# Reading a Tryptophan Loop: Edits to a Minibinder for Bleomycin Resistance Protein

A tryptophan in a loop is the most distinctive feature of this binding site. It offers a broad aromatic surface, with a proline just before it and arginines, a histidine and a phenylalanine on nearby strands. The target is bleomycin resistance protein from Actinomycetes, and the binder is a 65-residue minibinder with three helices. Every structure and every binding outcome here comes from computation; nothing has been measured at the bench.

Target sequence: MTDRAVPNLPSRDFDATIAFYGRFGFEPVHREHAWLILRRGALELEFFPYEELVPEESSFMCSIRVDDVDELYRTVAEAGIGEASVGFPRRHPVRTQPWGQRAGFLVDLDGTQLHLIENTGSPDGQSDADLTNRPRRAEAPSP

Starting binder sequence: MDVYKVFEQIQDAEFEDLLEVLEDAKEEFERDKEEGKLSKAEIADFRKLFNFYLSKYLYHKRKRQ

Here is the predicted structure of the unmutated complex.
Amino acid sequence: MTDRAVPNLPSRDFDATIAFYGRFGFEPVHREHAWLILRRGALELEFFPYEELVPEESSFMCSIRVDDVDELYRTVAEAGIGEASVGFPRRHPVRTQPWGQRAGFLVDLDGTQLHLIENTGSPDGQSDADLTNRPRRAEAPSP
Amino acid sequence: MDVYKVFEQIQDAEFEDLLEVLEDAKEEFERDKEEGKLSKAEIADFRKLFNFYLSKYLYHKRKRQ
């Protein structure tokens, strides 16, 4: 394990946060009065108490990059989190985004926007190798 | 502004058009916000959406150069 940064996100209620994230596989691995750590495989999220947070006014965001974004999204959907345009929590389907990356969205109970992003290519990082001199125009998005 | 419809338009854009789509969305957002037409939730959602797509555009634009 090498150096890494871990997201530190707000929670109005640790019990609610644990219950919510637990629906799609995050489990508490540390909990104190002012500090919560959840883990799902190699993914770790930390939370701090923010009881006065107004979800509609939150600017908190976090990117979650995984090899199998469809499996993560399916787990979120099967946990009963609704697909909706507004409200907390909600989800938005994984789609191929304009830059070619597959990504979807999950907004948690506290208004934090989670970007669910598919890791690219082989372990050697070929998304970078694909960047030079792509003169061909990409086709319009279609189903 | 219908934030959901704008979100769909952004997602459906071709990359070379994405900045223009984002700029048009931002102008409509600022106008509607100034006129008091947006809820707090719509303002927060648009800002997070805009920041995500703009940052991805700028990153990938640079990589394509």

The tryptophan is the target's W99, and its neighbor is P98. In the starting model, the binder's F15, F52, Y53, K56 and H60 all touch W99. Elsewhere, the binder's D12 pairs with the target's R95, D45 with R90, and K40 with E57. Each trial below edits the working design, meaning the best design so far.

## Q11E with A41S

Can a negative charge replace a neutral amide on helix 1, while helix 3 gains a small hydroxyl? Predicted affinity stays about level, so the working design is unchanged. The binder's Q11 touches the target's R95 and hydrogen-bonds to Q97. E11 keeps both partners and adds a salt bridge with R95, while S41 stays against E56 as A41 did. The binder's F52 and Y53 lose contact with F105, which may offset the new charge pair.

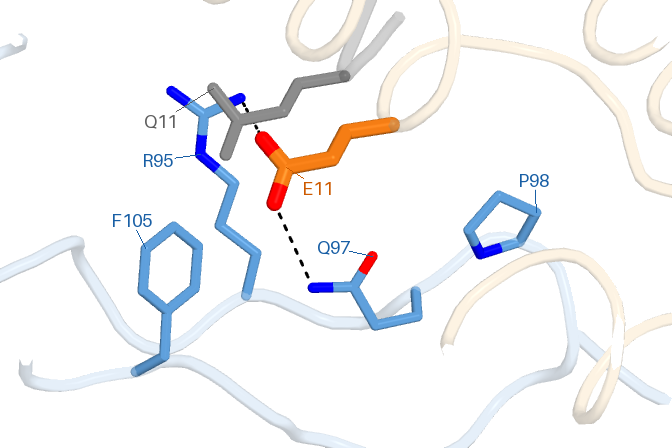
Binder edit Q11E beside the target's R95, Q97, P98 and F105, with the old side chain in gray, the new one in orange and the target's residues in blue. These views use one predicted model apiece and draw its polar contacts as dashes; the text follows the consensus of the predictions, so the two can differ.

## L49W

What happens if a leucine on helix 3 becomes a much larger aromatic? The edit is predicted to boost binding, and W49 is carried forward. L49 has only a marginal contact with the target's Q113. W49 reaches H92 and F105 and hydrogen-bonds to Q113. The likely gain is aromatic surface plus a polar link, although the binder also shifts in its modelled position.

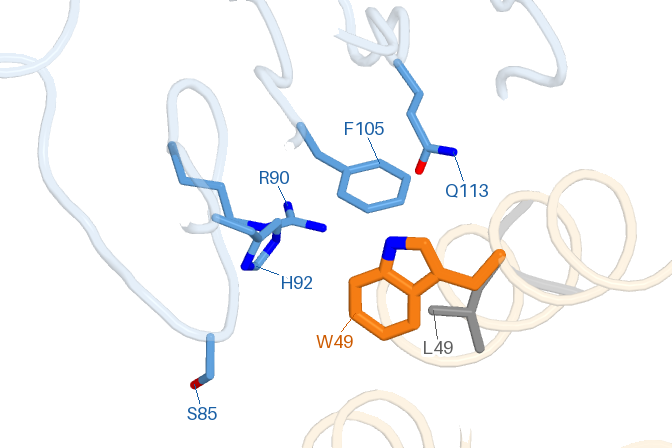
Binder edit L49W near the target's S85, R90, H92, F105 and Q113.

## I10V with F15A

How much side chain can be trimmed near the target's proline and tryptophan? This pair, I10V on helix 1 and F15A on helix 2, comes out far behind in the prediction and is dropped. F15 lies against P98 and W99, while I10 only grazes P98. The model no longer places the binder reliably, so the new contacts can't be read. Losing the phenylalanine ring is a plausible cause, but the trial doesn't separate the two edits.

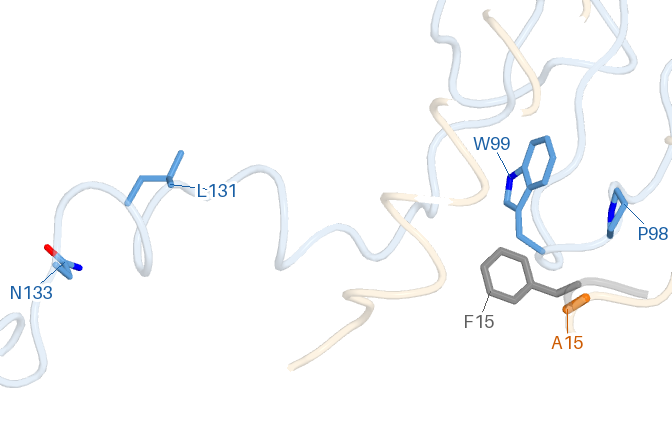
Binder edit F15A near the target's P98, W99, L131 and N133.

## E8D with L18E

Does helix 1 do better with a shorter acid, and helix 2 with a charge in place of a leucine? Predicted affinity falls, and the working design stands. D8 forms a salt bridge with the target's R95, where E8 has only a slight contact. E18 still touches P98, as L18 does, but W49 loses F105. A charge probably suits nonpolar P98 less well than leucine, though the two edits aren't tested apart.

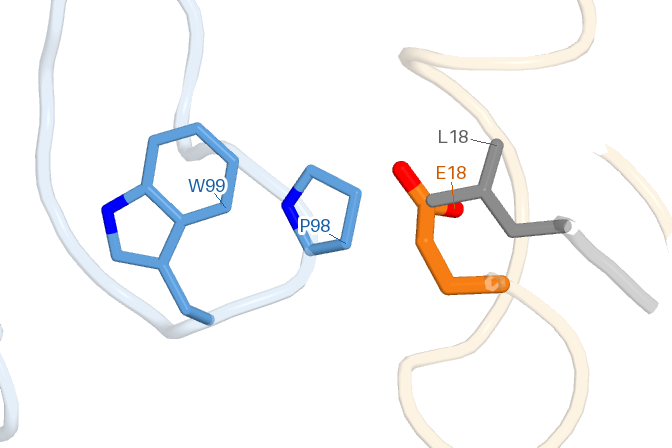
Binder edit L18E against the target's P98 and W99.

## Y4T with F7M

Are both aromatic rings near the start of helix 1 needed? Together these edits are predicted to impair binding, and neither is kept. Y4 touches the target's S85 and H92; T4 keeps S85, now with a hydrogen bond, but loses H92. F7 rests on H92 and F105, while M7 holds no steady contact. The lost aromatic contacts are the likely reason, shared between the two edits.

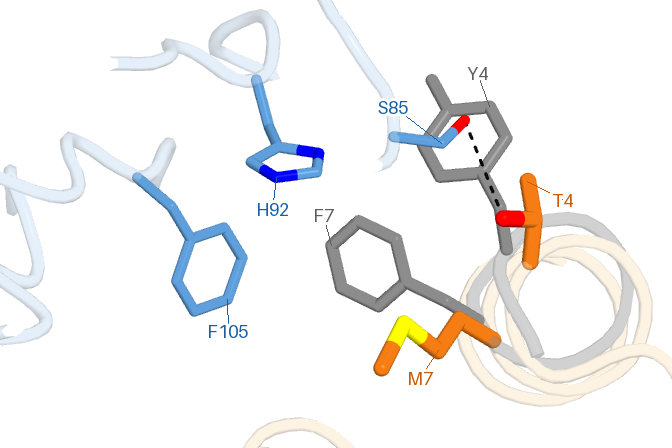
Binder edits Y4T and F7M near the target's S85, H92 and F105.

## A41S with K56E

What if a lysine close to a target arginine has its charge reversed, with A41S made alongside? The pair comes out ahead in the prediction, and both edits join the working design. K56 touches W99 but sits near the like-charged R65. E56 keeps W99 and forms a salt bridge with R65, while S41 contacts E56 of the target more firmly than A41 did. Replacing repulsion with attraction is a reasonable explanation, but A41S may contribute too.

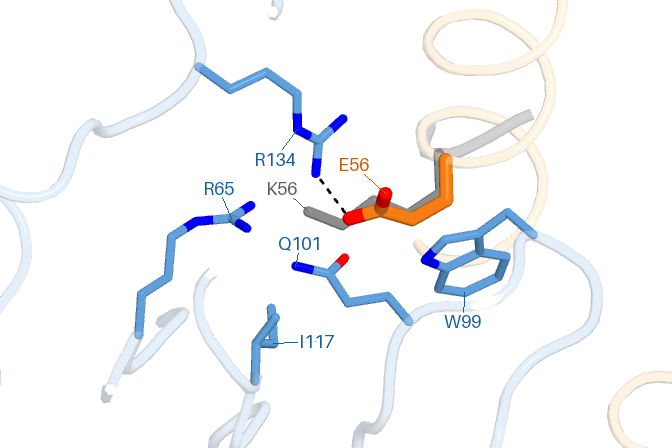
Binder edit K56E near the target's R65, W99, Q101, I117 and R134.

## E8L with E56G

Can two acids go, one on helix 1 and one on helix 3? Predicted affinity barely moves, and the working design keeps both. L8 has no steady contact, and G56 gives up the salt bridge with the target's R65 and most of its contact with W99. The binder's L18 gains W99 and Y53 gains P98, but Q11 loses its hydrogen bond to Q97. These changes may offset one another; the contacts don't settle it.

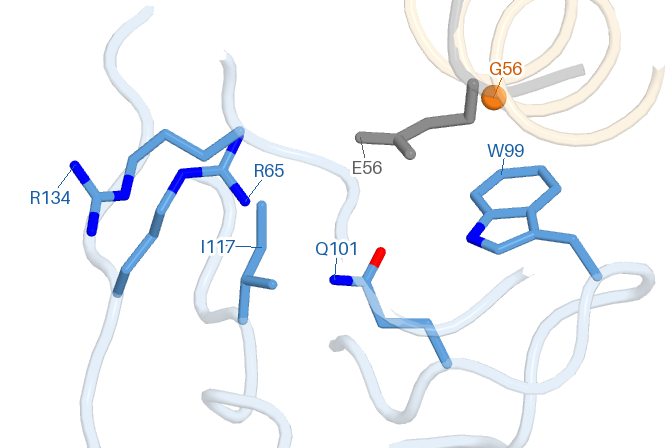
Binder edit E56G near the target's R65, W99, Q101, I117 and R134.

## Q11T with L18Y

Would a smaller polar residue at 11 work alongside a larger aromatic at 18? Predicted affinity drops sharply, and the working design remains as it was. Q11 serves the target's R95 and Q97, and L18 lies on P98. With both changed, the binder has no dependable modelled position, so there are no new contacts to compare. T11 is shorter and Y18 bulkier, and either could be at fault.

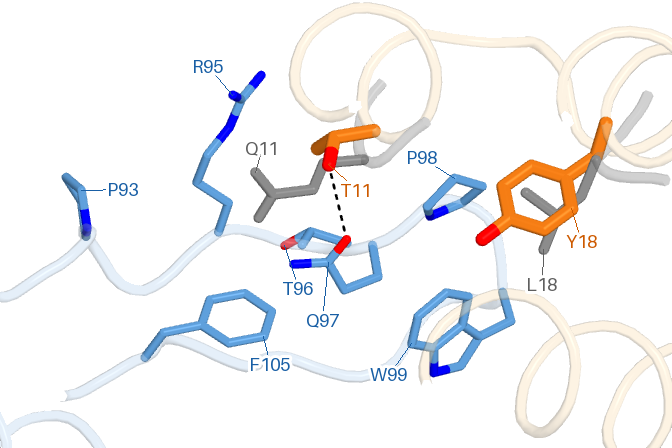
Binder edits Q11T and L18Y near the target's P93, R95, T96, Q97, P98, W99 and F105.

## E56G with H60W

Can a tryptophan further along helix 3 make up for a glycine at 56? The combination is predicted to diminish binding, and it isn't adopted. W60 touches the target's W99, just as H60 does. G56 again lacks the salt bridge with R65, and Q11 again loses its hydrogen bond to Q97. The missing charge pair may matter here, but the trial can't assign the loss to either edit.

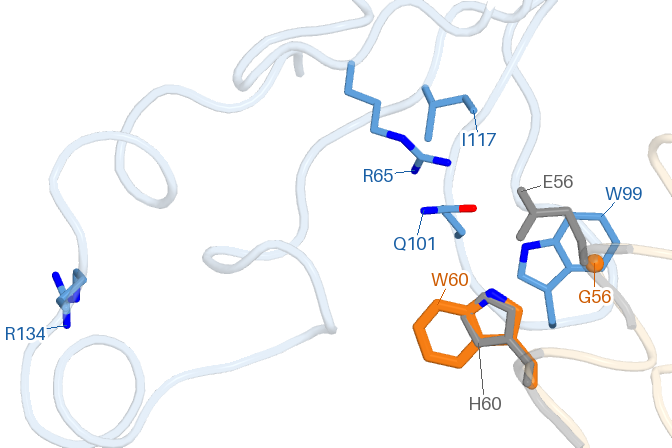
Binder edits E56G and H60W near the target's R65, W99, Q101, I117 and R134.

## D45N with E56M

What do two acids on helix 3 contribute when neutral side chains replace them? Predicted affinity decreases, so D45 and E56 stay. D45 pairs with the target's R90, while N45 keeps only a faint contact there. M56 still covers W99 but can't form the salt bridge with R65. Both edits remove a negative charge facing an arginine, which is the likely problem, in shares unknown.

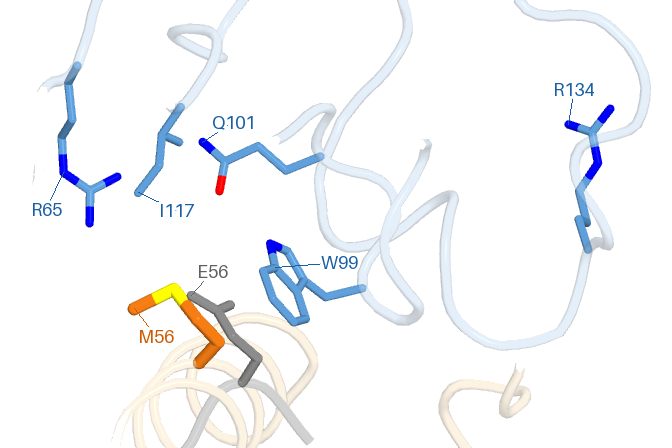
Binder edit E56M near the target's R65, W99, Q101, I117 and R134.

## F50H with H60W

Does W60 fare differently beside F50H, an edit with no steady target contact before or after? This pair is predicted to improve binding, and both edits are carried forward. H60 touches the target's W99; W60 keeps that contact and adds T120. The larger aromatic surface may help, but the contacts say nothing about what F50H does.

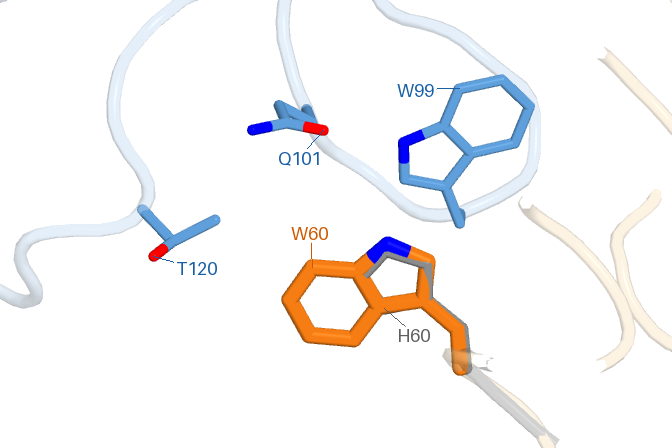
Binder edit H60W near the target's W99, Q101 and T120.

## F15L with S41N

Can leucine stand in for phenylalanine on helix 2, with asparagine at 41? The prediction puts this version behind, and the working design is kept. L15 still touches the target's P98 and W99, and N41 still touches E56. Elsewhere, Q11 loses its hydrogen bond to Q97 and F52 loses W99. Leucine has no aromatic ring to offer W99, a possible reason, though S41N is not ruled out.

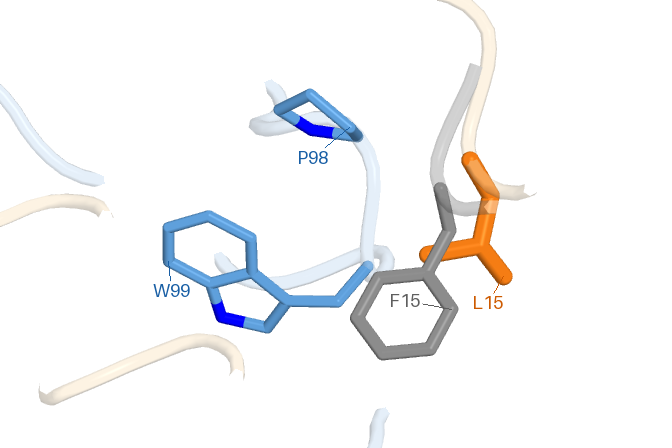
Binder edit F15L against the target's P98 and W99.

## K48N with F52T

What if two large helix 3 side chains are both cut down? Predicted affinity falls steeply, and K48 and F52 remain. K48 hydrogen-bonds to the backbone of the target's S58 and G111 and touches S59, M61 and Q113; N48 keeps only M61. F52 covers W99, F105, H115 and I117, while T52 keeps only H115. The loss of reach and nonpolar surface fits the result, without dividing the blame.

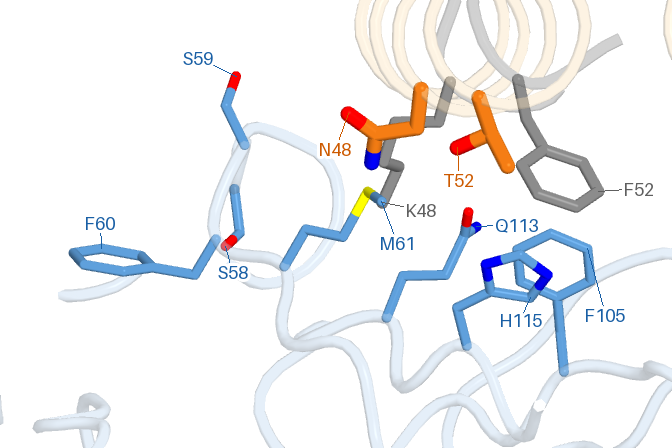
Binder edits K48N and F52T near the target's S58, S59, F60, M61, F105, Q113 and H115.

## D24N

Does removing a charge matter on helix 2, away from the target? Predicted affinity is essentially unchanged, and D24 stays. Neither D24 nor N24 has a steady target contact, which fits the flat result.

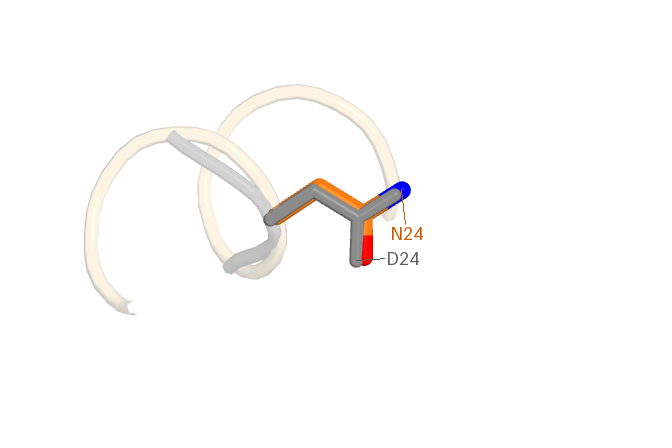
Binder edit D24N, with no target residue close enough to be drawn.

## Q11E with K40F

Does E11 work when K40, on helix 3, becomes phenylalanine? This pair is predicted to impair binding severely, and it is rejected. E11 pairs with the target's R95 but loses Q97. F40 still touches E57, without the salt bridge K40 makes, and F7 loses H92. Swapping a positive charge for a nonpolar ring beside an acid is a likely cost, though E11 may share it.

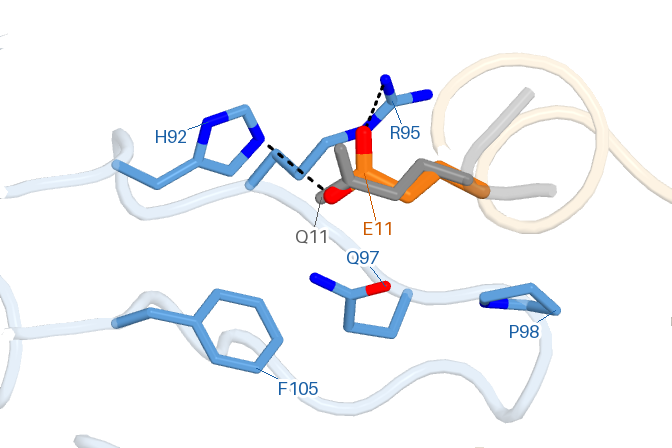
Binder edit Q11E near the target's H92, R95, Q97, P98 and F105.

## Q11M with N51D

Can position 11 give up its polarity while helix 3 takes on an acid at 51? Binding is predicted to weaken, and the working design doesn't change. M11 still touches the target's R95 but can't replace the hydrogen bond to Q97. D51 loses the slight contact N51 has with M61. The missing polar partner for Q97 is one plausible reason; N51D may be another.

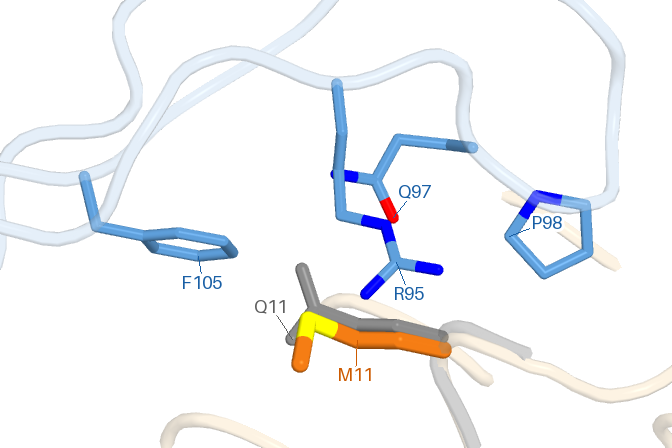
Binder edit Q11M near the target's R95, Q97, P98 and F105.

## E14K with N51K

What do two lysines bring, one in the loop after helix 1 and one on helix 3? Predicted affinity increases, and both are carried forward. E14 has no steady contact, and K14 only grazes the target's P98. N51 brushes M61, whereas K51 makes a fuller contact. The longer side chain at 51 may help, but E14K could also contribute.

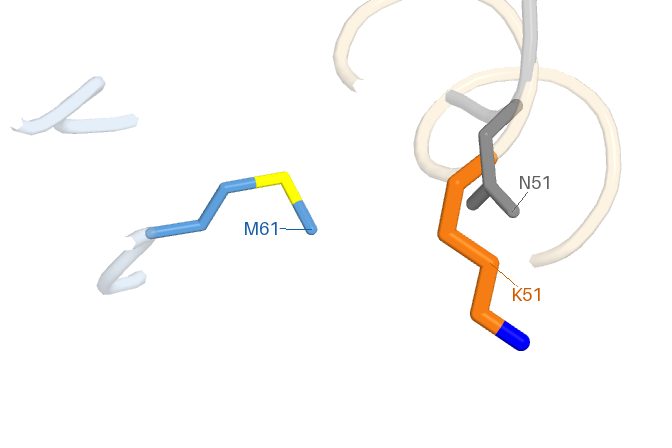
Binder edit N51K beside the target's M61.

## The design that comes out on top

The best design of the run combines E14K, A41S, L49W, F50H, N51K, K56E and H60W. Its predicted affinity is far above the starting design's, and its interface is modelled with confidence.

Final binder sequence: MDVYKVFEQIQDAKFEDLLEVLEDAKEEFERDKEEGKLSKSEIADFRKWHKFYLSEYLYWKRKRQ

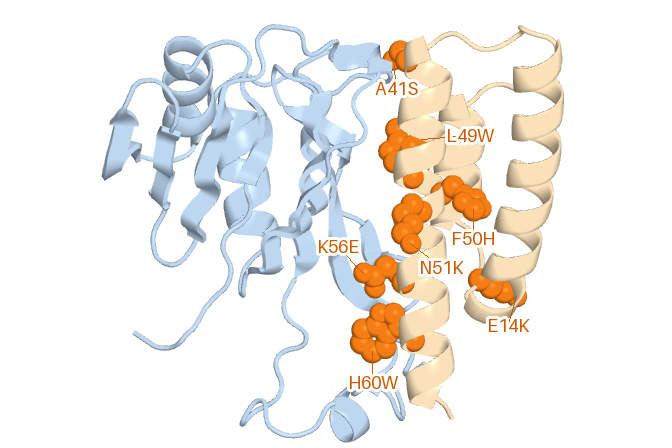
The whole final complex, with the target in pale blue, the binder in pale orange and the side chains that differ from the start as orange spheres.

## What this target wants from a binder

The predictions favor broad nonpolar and aromatic cover over P98, W99, H92 and F105. F15, F52 and L18 look worth keeping, since every replacement tried there lowers predicted affinity, though always alongside another edit. Y4 and F7 were only tested together. W49 has the clearest support, because it was tried alone. W60 is less certain: it rises with F50H but falls with E56G.

Around that cover, charges should match. The target's R90 favors an acid at D45, and E57 favors a lysine at K40. An acid at 56 is a sensible choice near R65, but the evidence is mixed: glycine there is level in one pair and worse in another, and the final model keeps E56's contact with W99 without listing the salt bridge.

At position 11, glutamine suits R95 and Q97. Glutamate holds level once, while threonine and methionine appear only in pairs that fall. K48 seems valuable for reaching the backbone of S58 and G111, and a lysine at 51 is promising beside M61.

The predictions advise against shrinking the large contact residues, putting a charge against P98, or removing charges that face an opposite one. Positions far from the target, such as D24, appear to matter little.